# A helical minibinder on the sigma factor SigS

The starting design is a 93-residue minibinder with three helices. It sits against its target, the RNA polymerase sigma factor SigS from Eubacteriales (possibly a single domain of it), using its second and third helices. The structures and binding effects described here are all predicted by computation, not measured.

Target sequence: MDNILQLYNEIYDEYYKKVFAFFRRDFSYEDSEDLVQQVFMRLWQWLANTYAVKNKKSLIFSIARNVRTDMYRKNMLKFECNELIEELDLCDNSDFTRIAEYKMLISKLSDKERYLLLLSYEGYDSNEIANKLNLNPSTVRTRLQRIRKKIR

Starting binder sequence: SKKEFKEAVEEVREDAEERFGEIAARKQERAERGADEEDEEELDELIDEALELEDENDDLVDEAIMDSDSDEEDEELIEELVQDIKAFTAAAL

Structure prediction before any mutation:
């Protein structure tokens, strides 16, 4: 137990800034702070279950990658909903074949692309999305244009 | 070592600048020859190349962050690299 706390503190002191930088690439300052806290909460849960730690760097960045993936996927249920496909004006909700086609196309997008599309659907403008994802607004506009071509 | 890390970061930056610059140059050549708007597939492919290159460089940035020290000098090098890649991407799009 005492060795677990010491190991946790060692990993925290060594990796906190790196994990924050890892999230700041893709997210705002506030979102990155929240994601870092989620990483270290999961680290504590891992250590508290007496899992062996062979490589501290591999462990913490595995957790960080999973947290980033979960952040991108947390609203994925909206894209698997027939009503969301209809609200994006892609097809009538009674056209099961077309709905299945759009779900397939959306599933081929990267996690990052789907998250970007969702933010646009929720009404964020290009500047707001750019701030949220740490991108240039022109990049946001271009990525959305390409995504919409991929799912048409 | 610090010297190896700085050289690795600079290599990533230089490679990104060259590859994004090539895409931007091909876009400029297309515009200068008066490419028809009906030739949109060529432009779409150039834009897709730039977006795939950005994703490739994001993976390299992740590796650089993992390999960095937790000091101010490495943090500044990483931040400059991140901003440079985003600027190169925007210029190529």

Binder helix 2 runs along a strongly basic surface. Its first half faces the target's Arg143, Arg146 and Lys149, and its second half faces Arg25, Arg68 and a patch around Phe22. Helix 3 runs back from the target's Lys17 to the loop containing Asn134 and Asn136. Each mutant is built from, and compared with, the baseline, meaning the best design so far.

## The Arg143 and Arg146 face and the neighboring loop

The first mutant combines E54L and D55E. The binder's Glu54 and Asp55 both form salt bridges with the target's Arg143. The modelled interaction gets weaker. Glu55 keeps its bridge, but Leu54 only grazes the target's Leu135, Thr139 and Arg143. Losing a charge partner for the arginine is a plausible cause, although the longer side chain at 55 may contribute.

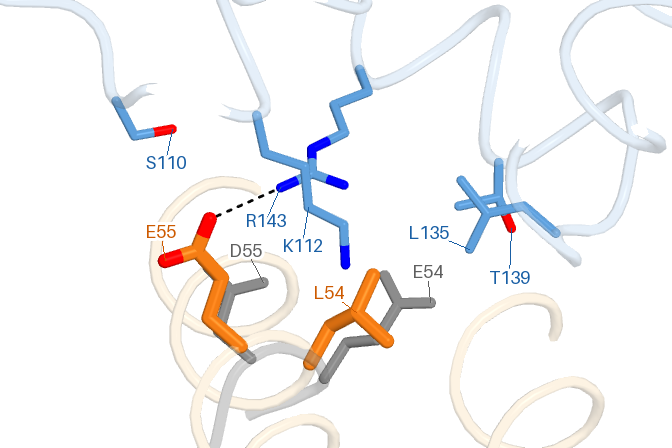
E54L and D55E near the target's Leu135, Thr139 and Arg143, with old side chains in gray, new ones in orange and target residues in blue. The close-ups each come from a single predicted structure, whose polar contacts are dashed; only those that persist from model to model count as bonds in the text.

D48Q and E54K replace the binder's Asp48, which pairs with the target's Arg146, and Glu54, which pairs with Arg143. This mutant is far inferior by the score. It has no reliable docked position, so its contacts cannot be read. Neutralizing one acid and reversing the charge of another probably suits this arginine-rich face poorly.

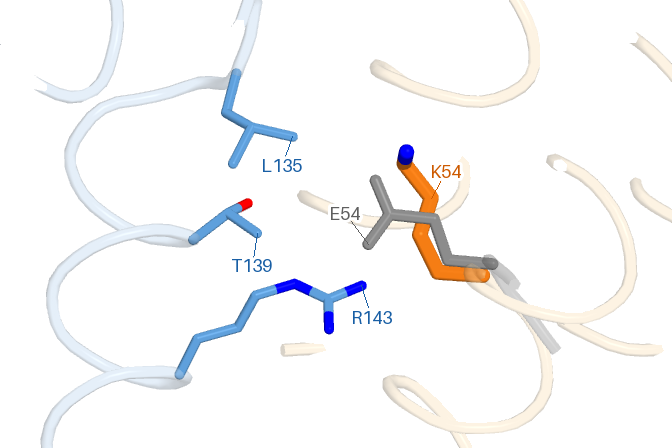
E54K with the target's Leu135, Thr139 and Arg143.

K86F and A90M both lie in helix 3. The binder's Lys86 rests against the target's Asn134 and hydrogen-bonds to the backbone of Arg25 and Asn134, while its own backbone bonds to Asn136. Ala90 also lies against Asn136. The modelled interaction becomes much weaker, and the binder's placement is uncertain. Phenylalanine cannot donate lysine's side-chain hydrogen bonds, and methionine may crowd the loop, but the two effects cannot be separated.

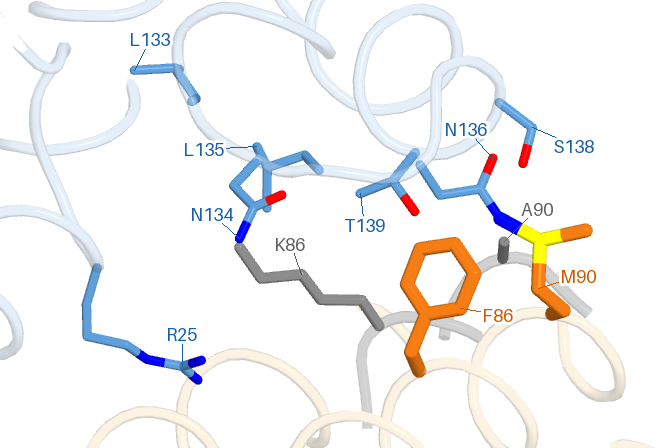
K86F and A90M beside the target's Arg25, Asn134 and Asn136.

Another mutant pairs D59Y with A90L. The binder's Asp59 only brushes the target's Arg25, and Ala90 sits against Asn136. By the score, the result is inferior. Tyr59 finds no lasting partner, and Leu90 makes only slight contact with the target's Asn136 and Ser138. The binder's Asp58 gains a salt bridge to Arg25, while Asp67 loses one to Lys57. The larger side chains apparently add bulk without useful packing.

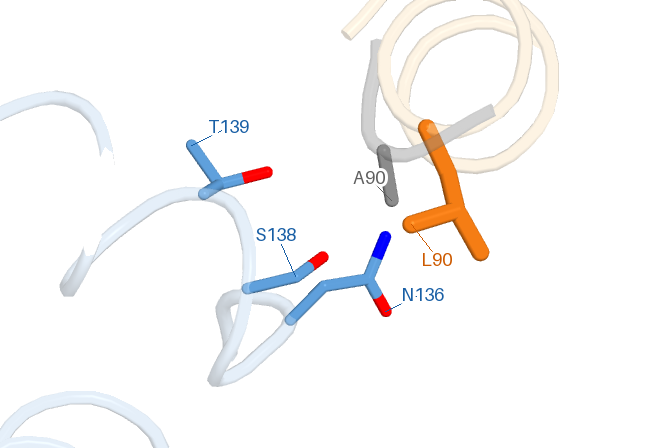
A90L with the target's Asn136, Ser138 and Thr139.

K86L and L93F alter the loop-binding Lys86 and the binder's terminal Leu93, which lies against the target's Thr139 and Thr142. A much weaker modelled interaction follows, with no dependable arrangement of the complex. Leucine, like phenylalanine, lacks the amine that bonds to the target's backbone. That may be the cause, though the ring at 93 could also be responsible.

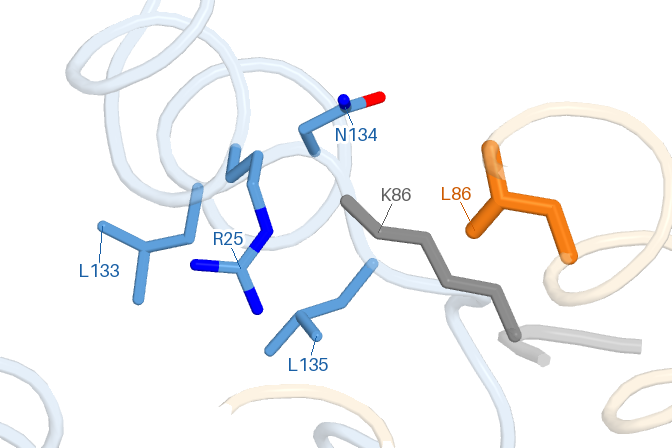
K86L beside the target's Arg25, Leu133, Asn134 and Leu135.

E54L returns, now with A90I, replacing the binder's acidic partner for Arg143 and its small contact with Asn136. The pair is inferior by the score. Ile90 still meets the target's Asn136, but Leu54 merely skims Thr139 and Arg143, and the binder's Asp58 loses its packing and backbone hydrogen bond with Arg25. The missing salt bridge at 54 is again a suspect, though this substitution is not tested alone.

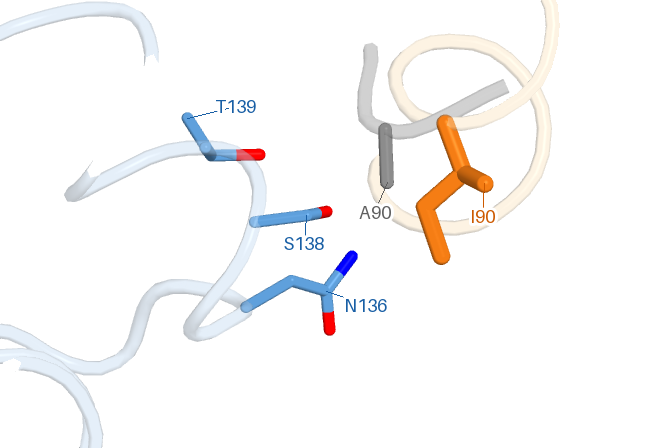
A90I with the target's Asn136, Ser138 and Thr139.

## Helix 2, from Arg25 to Arg146

K27M changes a residue in binder helix 1 with no consistent target contact, and D58E accompanies it. The binder's Asp58 lies against the target's Arg25, bonds to it through the backbone, pairs with Lys112 and sits near the like-charged Asp26. The modelled interaction is essentially unchanged, and the baseline stays. Met27 remains out of contact. Glu58 bridges to both Arg25 and Lys112, but the backbone bond goes, as do contacts from the binder's Val82 and Lys86 to Arg25. Gains and losses may simply cancel.

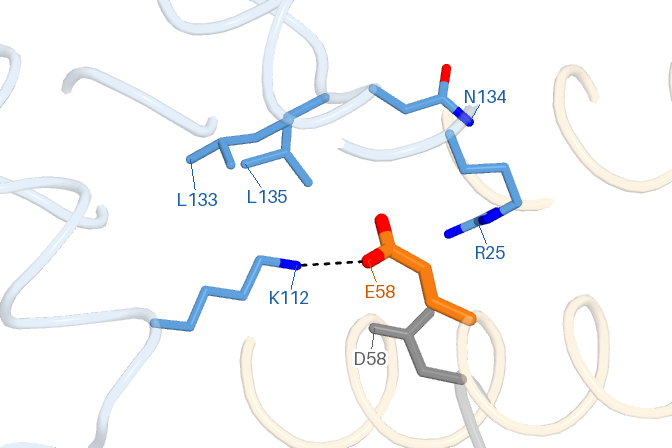
D58E with the target's Arg25, Lys112 and nearby Asn134.

D48R and L51H replace the binder's Asp48, a salt-bridge partner of the target's Arg146, and Leu51, which leans on Arg143. The mutant proves far inferior by the score, and no trustworthy binding position emerges. Arg48 would put a positive charge beside Arg146, and histidine may be a poorer match than leucine for the carbon chain of Arg143.

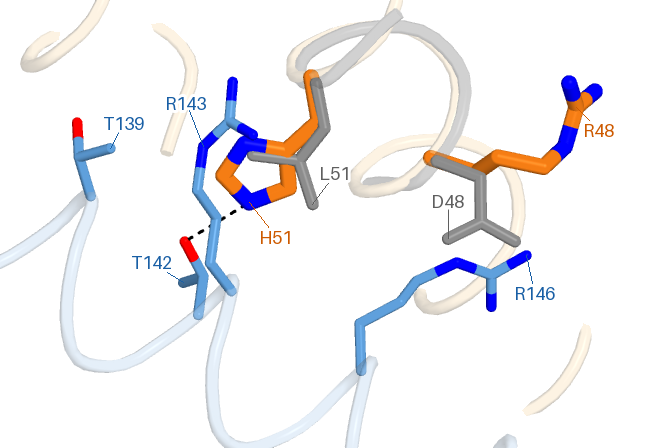
L51H and D48R facing the target's Thr142, Arg143 and Arg146.

D58H and L93K change the binder's Asp58, beside the target's Arg25 and Lys112, and Leu93, against Thr139 and Thr142. Here the modelled interaction weakens. His58 touches Arg25 and hydrogen-bonds to Asp26, but the Lys112 salt bridge is gone. Lys93 bonds to Thr139 while bringing positive charge close to Arg143. The new hydrogen bonds probably fail to repay the poorer charge match.

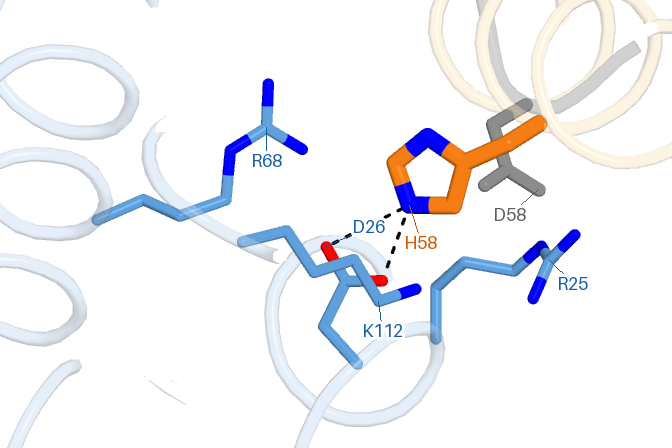
D58H among the target's Arg25, Asp26, Arg68 and Lys112.

I47K is a single substitution of the binder's Ile47, which lies against the target's Thr142 and Arg146. The modelled interaction gets stronger, and this mutant becomes the baseline. Lys47 keeps both contacts and adds a hydrogen bond to the target's Gln145. The binder's Leu51 also gains contact with Thr142 and a backbone bond to Arg143, while Lys86 loses its bond to Arg25. Lysine's carbon chain likely stands in for isoleucine while its amine reaches a neutral polar partner, so a positive charge can fit even on this basic face.

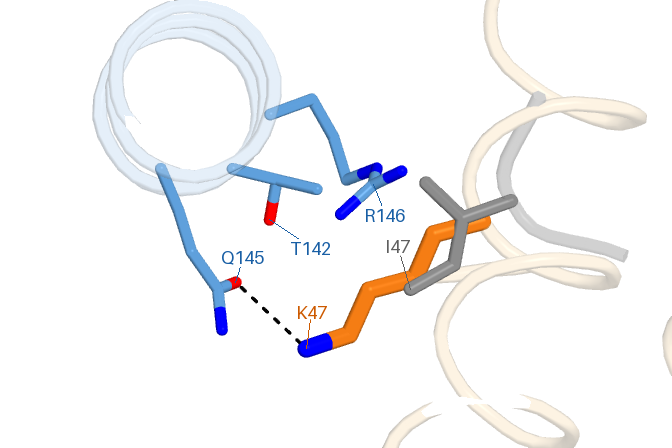
I47K with the target's Thr142, Gln145 and Arg146.

## Helix 3 and the two ends of helix 2

K86I acts alone on the binder's Lys86, which in this baseline lies against the target's Asn134 and hydrogen-bonds with Asn134 and Asn136. By the score it is far inferior. Ile86 touches both asparagines but bonds to neither. This isolates position 86 and agrees with the phenylalanine and leucine mutants: hydrophobic contact seems unable to replace polar bonding at this loop.

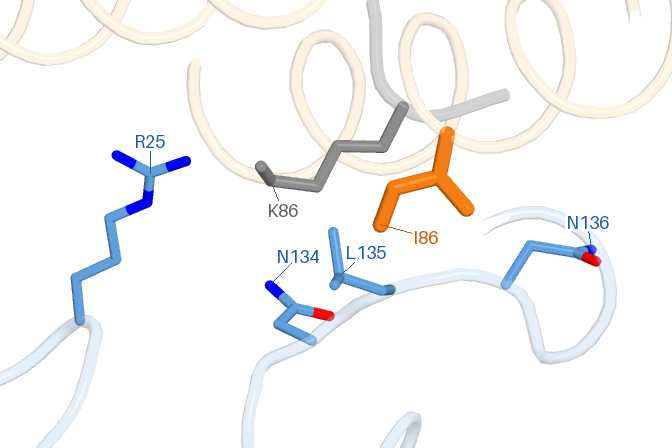
K86I beside the target's Arg25, Asn134, Leu135 and Asn136.

D44E and I65D lie toward opposite ends of helix 2. The binder's Asp44 rests on the target's Arg146 and pairs with it and Lys149, while Ile65 nestles against Lys18, Ala21 and Phe22. The modelled interaction is much weaker, and the complex cannot be placed with confidence. Putting a charge on a largely nonpolar patch makes I65D the likelier cause, although the longer acid at 44 is not cleared.

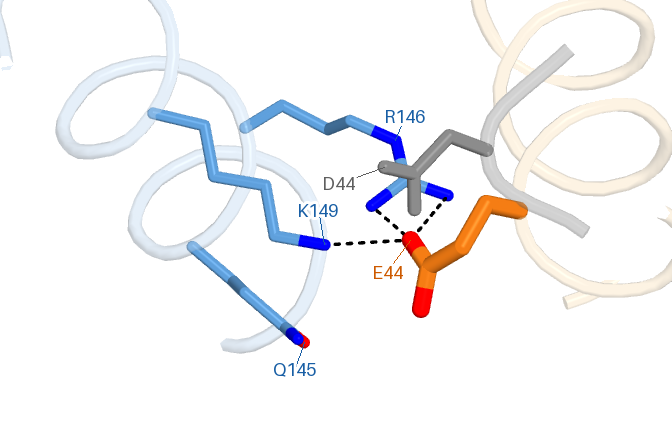
D44E with the target's Gln145, Arg146 and Lys149.

E75Q and V82T are both in helix 3. The binder's Glu75, initially paired with the target's Lys17, hardly reaches it in this baseline, and Val82 lies against Arg25. The mutant is superior by the score, so both substitutions join Lys47 in the baseline. Gln75 lightly touches the target's Lys17, Lys18 and Ala21, and Thr82 keeps the Arg25 contact. The binder's Lys86 regains its bond to the Arg25 backbone. That may help, but the contacts offer no clear explanation and neither substitution can be singled out.

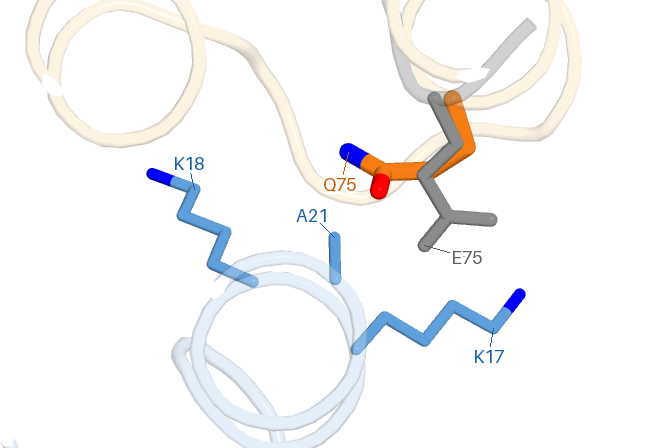
E75Q near the target's Lys17, Lys18 and Ala21.

L51M replaces the binder's Leu51, now fitted against the target's Thr142, Arg143 and Arg146. The result is a weaker modelled interaction. Met51 touches both arginines and makes a backbone hydrogen bond to Arg143, but it misses Thr142. Branched leucine probably fills this space better than unbranched, flexible methionine.

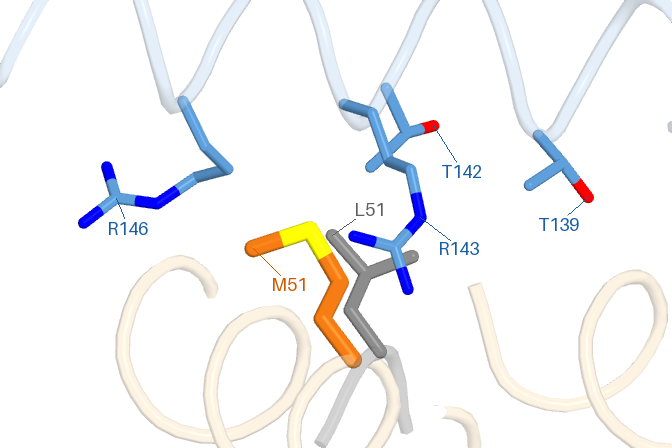
L51M with the target's Thr139, Thr142, Arg143 and Arg146.

E45A comes with D62E. The binder's Glu45 has no persistent target contact, whereas Asp62 touches the target's Phe22 and bridges to Arg25 and Arg68. The modelled interaction strengthens, and both substitutions are carried forward. Ala45 stays clear of the target. Glu62 retains the old partners, lies against Arg25 and adds a salt bridge to Arg65, and the binder's Asp58 now also bridges to Arg25. Glutamate's extra reach into the arginine cluster is the likely reason, though alanine could help by stabilizing the helix.

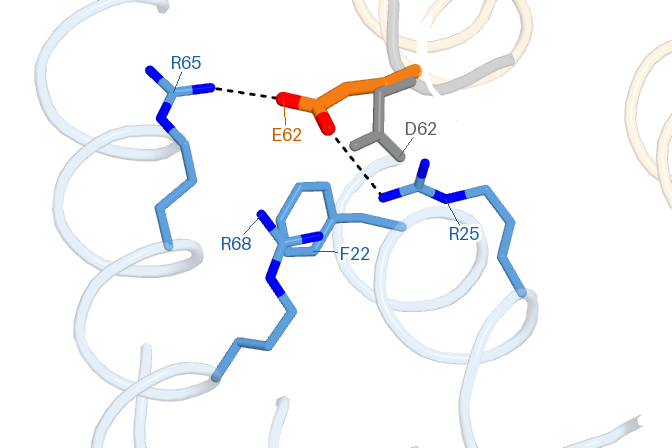
D62E among the target's Phe22, Arg25, Arg65 and Arg68.

## Contacts near Lys57, Thr139 and Thr142

D67Y and L93H replace the binder's Asp67, by now only marginally touching the target's Lys57, and Leu93, which covers Thr139 and Thr142. The score marks this mutant as far inferior. Tyr67 is just as marginal, and His93 leaves the threonines for Ser138. Nearby, the binder's Lys47 loses its contacts with Gln145 and Arg146. Replacing the terminal leucine may unsettle this end of the interface, though Tyr67 could share the blame.

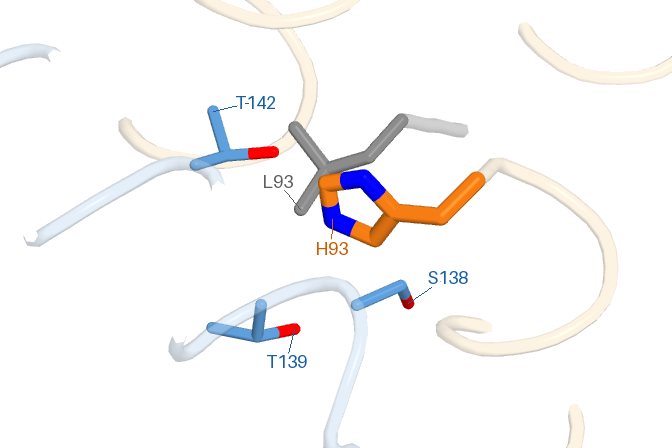
L93H with the target's Ser138, Thr139 and Thr142.

L51M is tried with E54A. The binder's Leu51 contacts the target's Thr142, Arg143 and Arg146, and Glu54 pairs with Arg143. The modelled interaction comes out weaker. Met51 again misses Thr142 and now lacks the backbone bond to Arg143, which Ala54 scarcely reaches. Since L51M is unfavorable alone, the cost of losing the salt bridge remains uncertain.

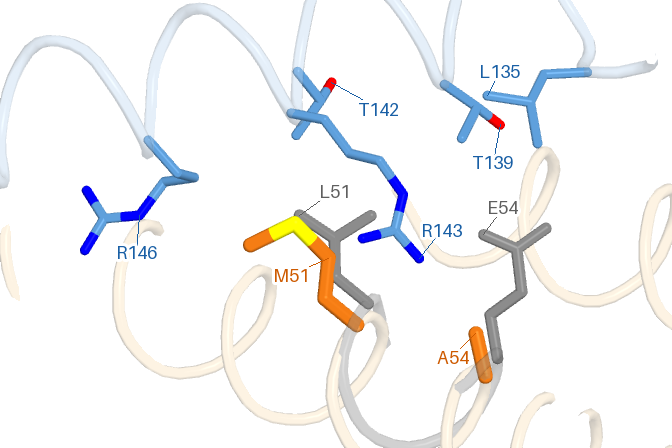
L51M and E54A facing the target's Thr139, Thr142, Arg143 and Arg146.

## The resulting design and what SigS asks of a binder

The best design overall carries E45A, I47K, D62E, E75Q and V82T. It is far superior to the starting design by the score, and its interface is predicted with confidence.

Final binder sequence: SKKEFKEAVEEVREDAEERFGEIAARKQERAERGADEEDEEELDALKDEALELEDENDDLVEEAIMDSDSDEEDQELIEELTQDIKAFTAAAL

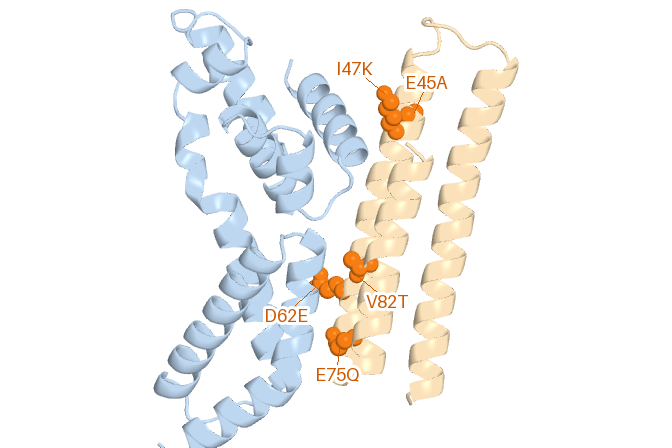
The whole final complex, with the target in pale blue, the binder in pale orange and the side chains that differ from the start as orange spheres.

The predictions favor an acidic face on binder helix 2: Asp44 and Asp48 for the target's Arg146, Glu54 and Asp55 for Arg143, either acid at 58 near Arg25, and glutamate at 62 to reach Arg25, Arg65 and Arg68. Nonpolar residues complete the fit, with Leu51 and Leu93 at the target's Thr142 and Ile65 and Met66 near Phe61. Gln75 and Thr82 are favored as a pair along helix 3.

Lysine is favored where its amine finds a neutral hydrogen-bond partner, at binder position 47 for the target's Gln145 and at 86 for the backbone of Arg25 and Asn134. Single substitutions support both lysines and the preference for leucine over methionine at 51.

The predictions disfavor hydrophobic residues at 86. On the less direct evidence of paired substitutions, they also argue against removing or reversing the acids at 48 and 54, placing a charge at 65, enlarging Ala90 and replacing Leu93.